User: The target is an acyl-CoA thioesterase from Cytophagales. Its site is a strand flanked by a helix and loops, and the binder is a 65-residue minibinder.

Target sequence: MKHALQLLHPLTVRFHEVDSYQIVWHGHYVGYFEEGREAFGRHYGLDYHRLEAEGYLGPIIEVSLDYRKSLRYGDQILVETTFVETSAPKLIFTYRLLRADTRELVCKGRTVQVLLDKEYRALQYAPPPFLMAWKQRWTPASS

Starting design: MSETERLMARLLEALEDYARRQSRELFEALNPGPTITATASAHEDDGEPHPSVSVRLRPHERRAS

This is the structural model for those sequences.
């Protein structure tokens, strides 16, 4: 049985993210996903810097948010970022925003990125060799 | 318009804006640029509606033309 490749990233809701009722405007939730994905990438060696060094950009082609609960100023949350395995030349992540203390689900999310060759601005139709090697290291098919 | 509907409309606008910013290079690289599809709905969980919003960019499919 495969284990999910994921990272929990802690963060605290900031003052500038709340409205006059001290409630986070829901539009900021996607920014929390972004912070979680960047932390995931730093931990596993698949962040923006790594993609750029390999000659690629990773533009977003899908983003979704399923709102469940409000967040307030000073709330402590965990961003659970999970890499979704695919044979497609895409980076697929799912997200859960959780309250740090109760693990209550606040929001679910999903992003899909494609790979774009940085120099020629060419959309990739097969996973690049570096990505295949990265997947083999972190998400082997079997024991 | 209900509070939930106003929230969904604001979320959809914000998410579409986010998606455009995060895909700028794709719009620059493709001709024609990708088609944007944005949807919003409310899901019930424990009898209470919860907003769900989604934005997708689809590159133009050359095989269909």
């Amino acid at each position: 049985m495969k284990h999910a490749l994921q990272l929990l990233h802690p963060l605290t809701v900031r003052f500038h993210e709340v409205d006059s009722y001290q409630i986070v405007w829901h539009g900021h939730y996607v920014g929390y996903f972004e912070e979680g994905r960047e932390a995931f990438g730093r931990h596993y060696g698949l962040d923006y810097h790594r993609l750029e060094a390999e000659g690629y950009l990773g533009p977003i082609i899908e983003v979704s948010l399923d709102y469940r609960k409000s967040l307030r100023y000073g709330d402590q949350i965990l961003v659970e970022t999970t890499f979704v395995e695919t044979s497609a030349p895409k980076l697929i992540f799912t997200y859960r925003l959780l309250r740090a203390d109760t693990r209550e689900l606040v929001c679910k999310g999903r992003t899909v990125q494609v790979l774009l060759d940085k120099e020629y601005r060419a959309l990739q139709y097969a996973p690049p060799p570096f990505l295949m090697a990265w997947k083999q290291r972190w998400t082997p098919a079997s024991s | 318009m209900s509070e939930t509907e106003r929230l969904m409309a604001r979320l959809l606008e914000a998410l579409e804006d986010y998606a455009r910013r995060q895909s700028r290079e794709l719009f620059e690289a493709l001709n024609p640029g990708p088609t944007i599809t944005a949807t919003a709905s409310a899901h019930e969980d424990d009898g209470e509606p919860h907003p769900s919003v989604s934005v997708r960019l689809r590159p133009h499919e050359r095989r269909a033309s």

How do they meet?

Model: Every structure and outcome here is computed, and nothing is measured. The binder's second strand pairs with target I61, V63, L65 and Y67 through backbone hydrogen bonds. Its helix runs from target W25 and H26, past V30 and I60, to L116 and R121. Each candidate modifies the incumbent, the best design so far, and is compared with it.

User: What does Y18N+L26I do?

Model: It ranks far worse, with no reliable pose. Binder Y18 covers target V30 and V63, and binder L26 meets target P59. Small, polar asparagine probably covers the valines poorly, though either replacement could be responsible.

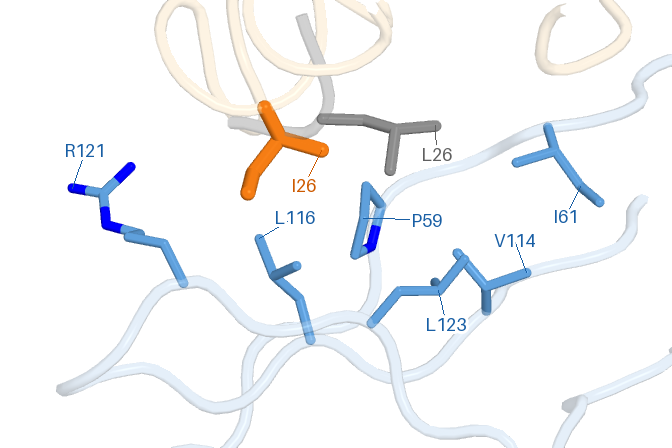
L26I overlaid on the incumbent's pose, old side chain gray and new orange, with target P59, V114 and L116 in blue. Each close-up shows one of several predicted models, with close polar atoms joined by dashes; the text goes by what most predictions agree on, which may be fewer bonds.

User: And Y18L+Q22E?

Model: Predicted affinity is much lower. Leucine keeps target V30 but misses V63. Glutamate loses the backbone hydrogen bond to target I60 and sits near target E34, where repulsion is plausible.

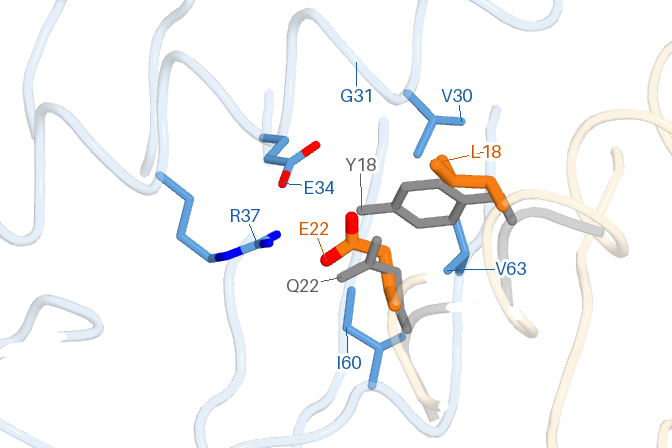
Y18L+Q22E with target V30, E34, I60 and V63.

User: What about L15K+Q22R?

Model: This is expected to be a far weaker binder, and its placement is uncertain. Binder L15 rests on target V30 and V63, and binder Q22 on target I60. Burying charges there may be costly.

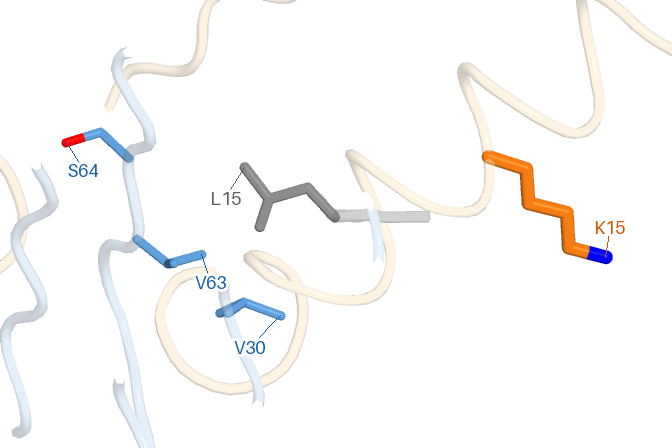
L15K overlaid on the incumbent's pose, with target V30, V63 and S64.

User: How does L11E+S54R fare?

Model: It ranks worse, so the start remains the incumbent. Both positions keep their packing, while glutamate adds hydrogen bonds to target H26, G27 and Y67, and arginine a salt bridge to target E62. These may not repay the cost of shedding water.

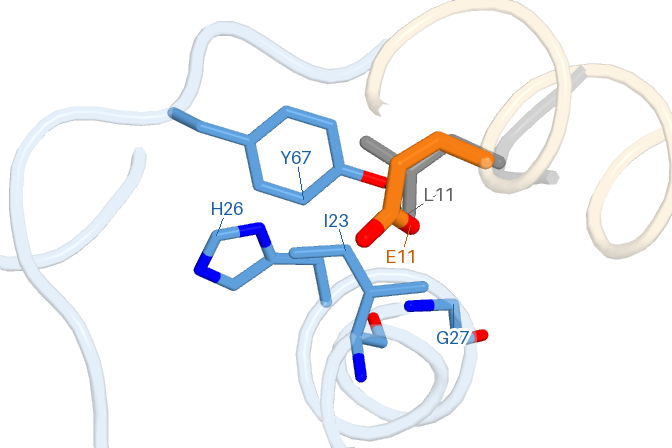
L11E with target H26, G27 and Y67.

User: And A29V+P51V?

Model: It is predicted to bind more tightly and becomes the incumbent. Binder V29 still meets target L116 and R121, perhaps filling more space. Binder V51 keeps the backbone bond to target Y67 but stops packing against it, while binder L7 now reaches that ring. Neither replacement can be credited alone.

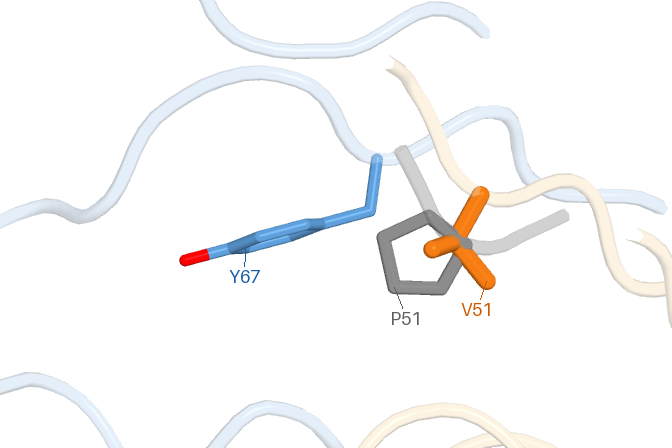
P51V beside target Y67.

User: What comes of L7F+L11F+Y18R+P49I?

Model: The candidate is far inferior by the score and has no dependable pose. The rings may crowd target H26 and Y67, where both leucines sit, and arginine may suit target V30 and V63 poorly.

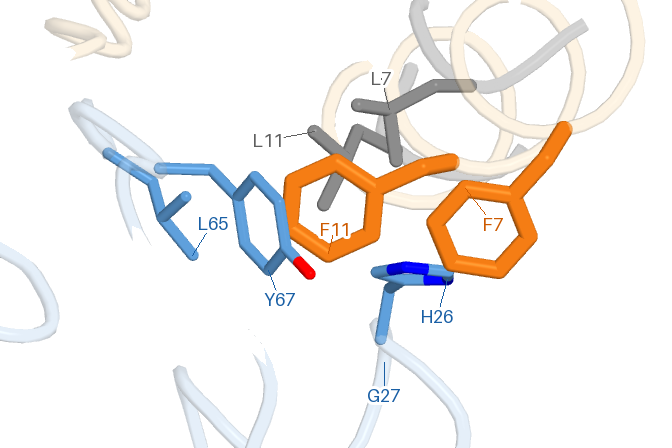
L7F+L11F overlaid on the incumbent's pose, with target H26, L65 and Y67.

User: And S23V+V51W?

Model: It is predicted to bind much more weakly. Valine gains packing on target P59, I60 and I61, and tryptophan on Y67. However, binder L7 leaves target H26 and Y67, possibly displaced by the large ring.

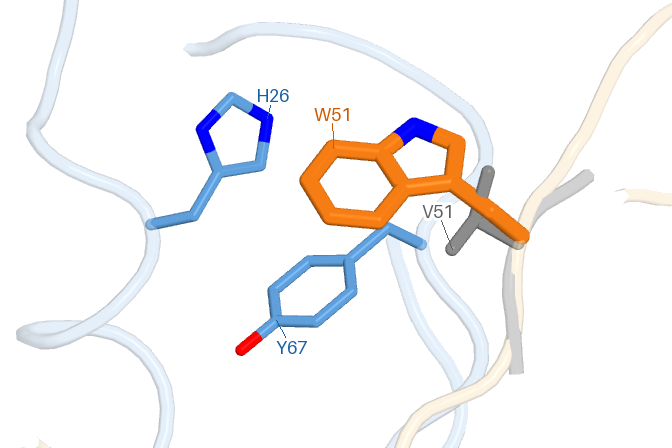
V51W with target H26 and Y67.

User: What does Q22I+P49E give?

Model: Far lower predicted affinity. Isoleucine touches target I60 without the backbone bond, and binder Y18 loses its hydrogen bond to target R37. Binder position 49 only grazes target R68 either way, so the helix is the likelier cause.

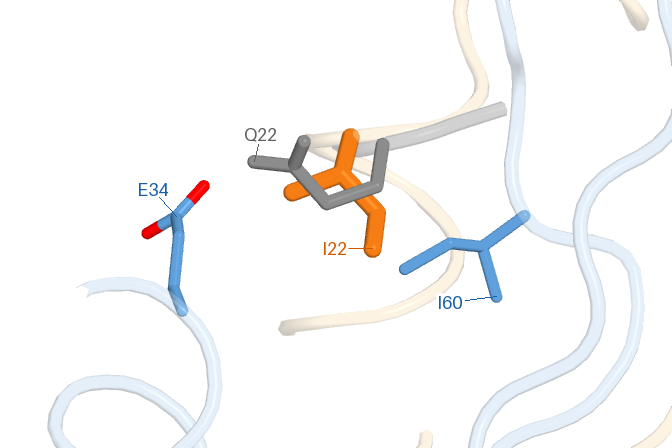
Q22I with target E34 and I60.

User: How about L15F+E28Q+V51E+S54K?

Model: It ranks much worse. Phenylalanine trades target V63 and S64 for V30, and glutamine loses the hydrogen bond to target R121. Glutamate bonds to target H26 and lysine reaches E62, but binder L7 and L11 lose packing, suggesting a less well seated helix.

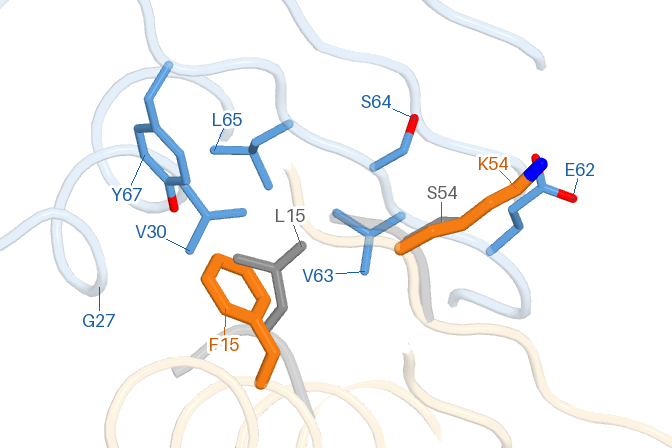
L15F+S54K with target V30, E62, S64 and L65.

User: And D45E+H50R+S52D+L57M?

Model: Predicted affinity is about the same, and the incumbent stays. Arginine forms a salt bridge with target D66 but lies near target R68, while aspartate swaps a hydrogen bond to D66 for a like-charge approach. Methionine preserves the target I61 contacts. Gains and losses may cancel.

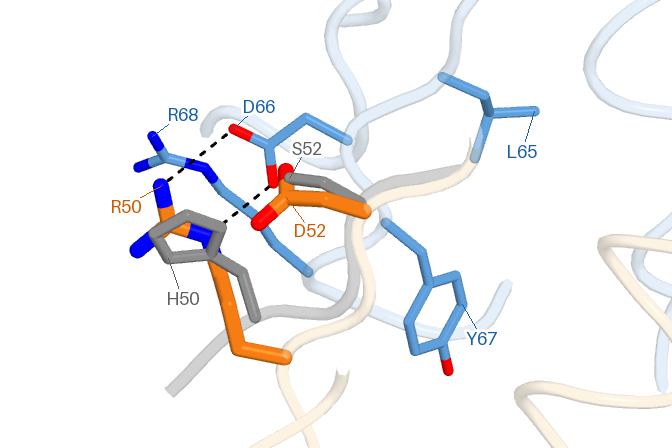
H50R+S52D with target D66 and R68.

User: What about Y18F+S23A+E25I+L57M?

Model: A much weaker binder is expected. Phenylalanine loses the bond to target R37 but adds E34 and I60 contacts, and isoleucine moves from target L57 to target P59 and L116. Binder Q22, L26 and E28 lose their respective links to target I60, V114 and R121, which may outweigh the new packing.

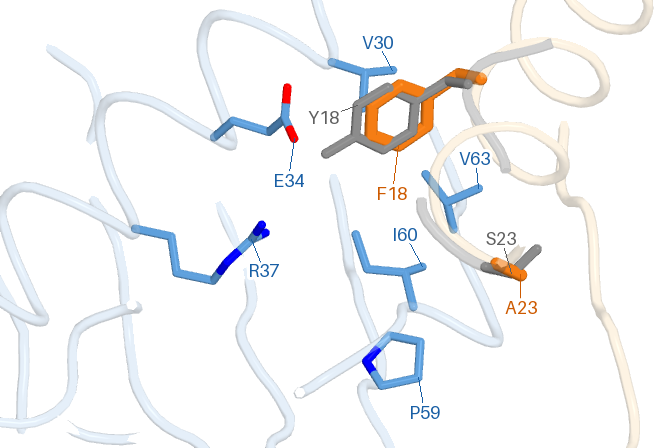
Y18F+S23A with target V30, R37, I60 and V63.

User: And H50K+S52Q?

Model: This candidate is superior by the score and takes over as incumbent. Lysine keeps histidine's packing on target R68 but drops D66, while glutamine hydrogen-bonds to D66 as serine does. The contacts do not explain the gain.

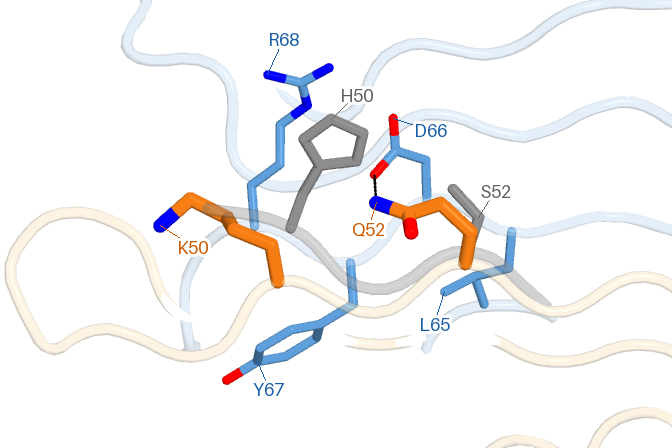
H50K+S52Q with target D66 and R68.

User: How does V51K+Q52R do?

Model: It ranks far worse. Arginine loses the bond to target D66. Lysine lies against target Y67 while binder L7 leaves it, as with tryptophan, hinting that long side chains here compete with the helix.

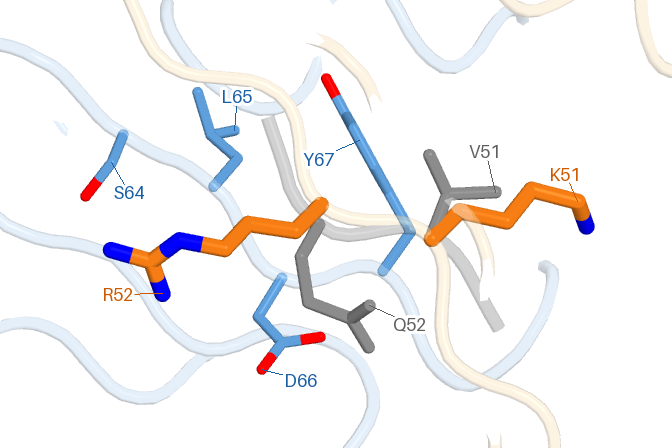
V51K+Q52R with target D66 and Y67.

User: And E28V+S54Q?

Model: Predicted affinity is far lower, and no trustworthy pose emerges. Valine cannot reproduce glutamate's polar interactions near target R121, and glutamine may fit less well than serine against target S64. Their effects cannot be separated.

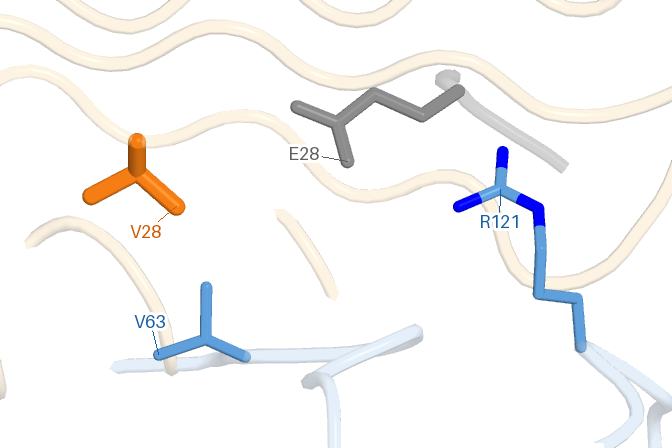
E28V overlaid on the incumbent's pose, with target V63 and R121.

User: What about Y18F+Q22N+E25I+P59L?

Model: It is expected to be a stronger binder and is the new incumbent. Phenylalanine again exchanges the target R37 bond for I60 packing, and isoleucine again reaches target P59 and L116. Here asparagine retains the backbone bond to target I60, and binder L59 meets target I61 and L123, where proline has no lasting contact. Y18F+E25I also appears in a much worse candidate, so its value seems to depend on the accompanying replacements.

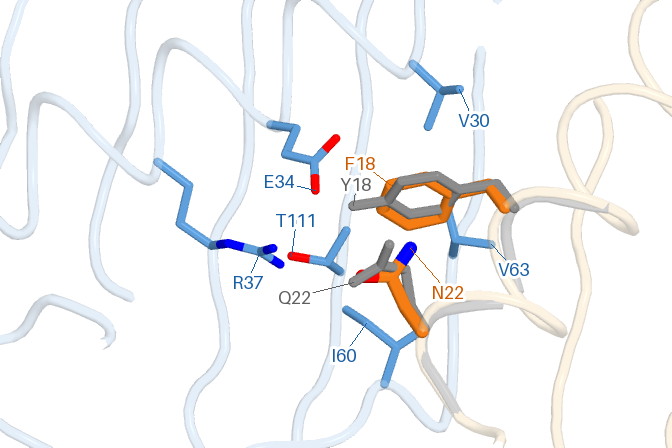
Y18F+Q22N with target V30, E34, I60 and V63.

User: And V51S+Q52K?

Model: By the score, it is far inferior. The backbone bond to target Y67 passes from binder position 51 to 52, suggesting that the strand slips out of register. Serine favors strands less than valine does, which may contribute.

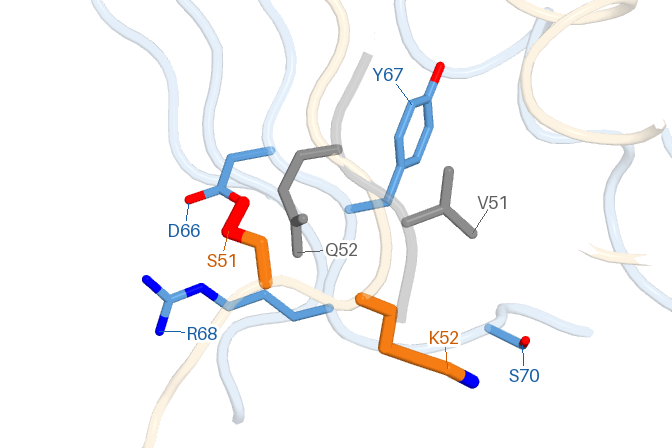
V51S+Q52K with target D66, Y67 and R68, the old binder overlaid on the new pose.

User: What does E28A+V55Q do?

Model: It is predicted to bind far more weakly, without a reliable placement. Alanine cannot keep the salt bridge to target R121, and replacing valine may unsettle the strand where it pairs with target V63.

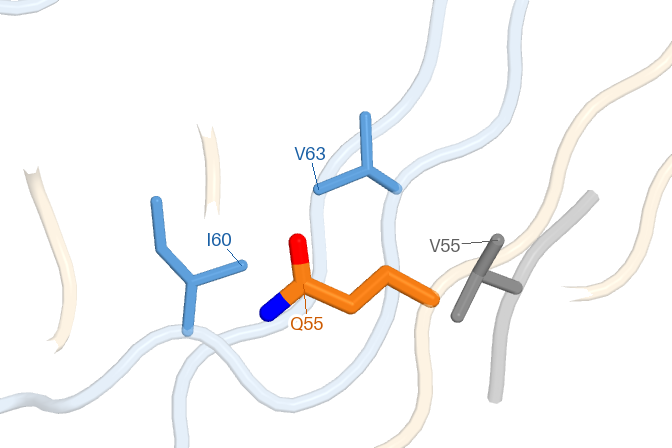
V55Q with target I60 and V63.

User: And S23A+L26A+Q52H+L57Q?

Model: It ranks much worse, and its pose is uncertain. In the incumbent, binder L26 covers target P59 and V114, and binder L57 covers target I61. The other two positions hardly reach the target, so losing the leucines is the likelier cause.

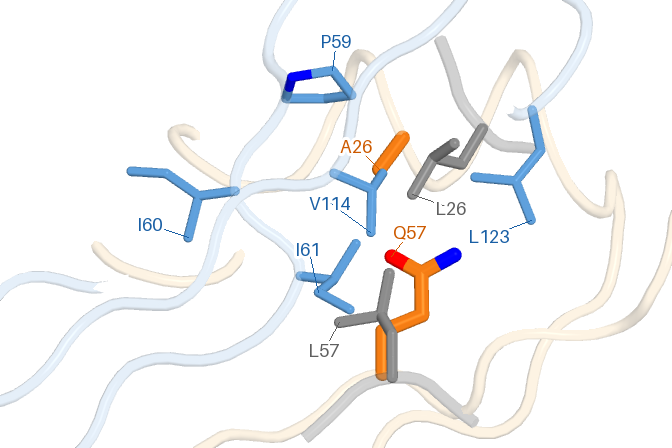
L26A+L57Q with target P59, I61, V114 and L123.

User: Which design is best overall, and what does this target want?

Model: The design carrying Y18F+Q22N+E25I+A29V+H50K+P51V+S52Q+P59L ranks far better than the start, and its interface is predicted with confidence.

Final design: MSETERLMARLLEALEDFARRNSRILFEVLNPGPTITATASAHEDDGEPKVQVSVRLRLHERRAS

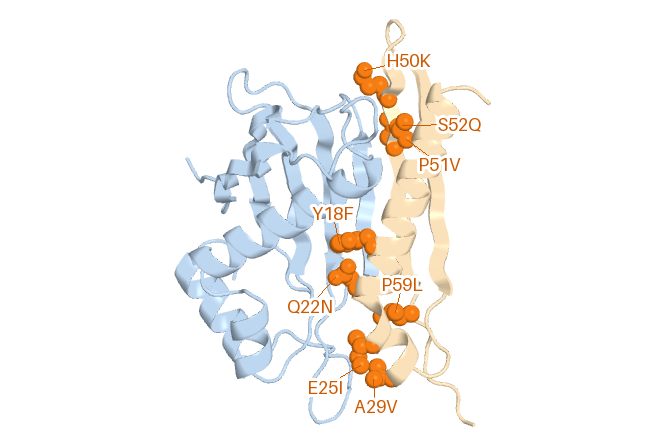
The final complex, target pale blue and binder pale orange, with side chains that differ from the start as orange spheres.

The predictions favor a binder strand whose positions 51, 53, 55 and 57 pair in register with target Y67, L65, V63 and I61, using three valines and a leucine. Alongside, binder K50 rests on target R68, position 52 is neutral and polar, and binder L59 extends the hydrophobic cover to target L123.

On the binder helix, they favor leucines at 7, 11, 15 and 26, an aromatic ring at 18, and aliphatic side chains at 25 and 29. A neutral amide suits binder position 22, whose backbone bonds to target I60. Binder E28 and R56 supply salt bridges to target R121 and E62.

They disfavor charges on the helix's hydrophobic face, long side chains or serine at binder position 51, positive charge at 52, and removal of E28. These preferences are inferred from combined replacements, and extra contacts often fail to raise predicted affinity when existing packing or backbone pairing is lost.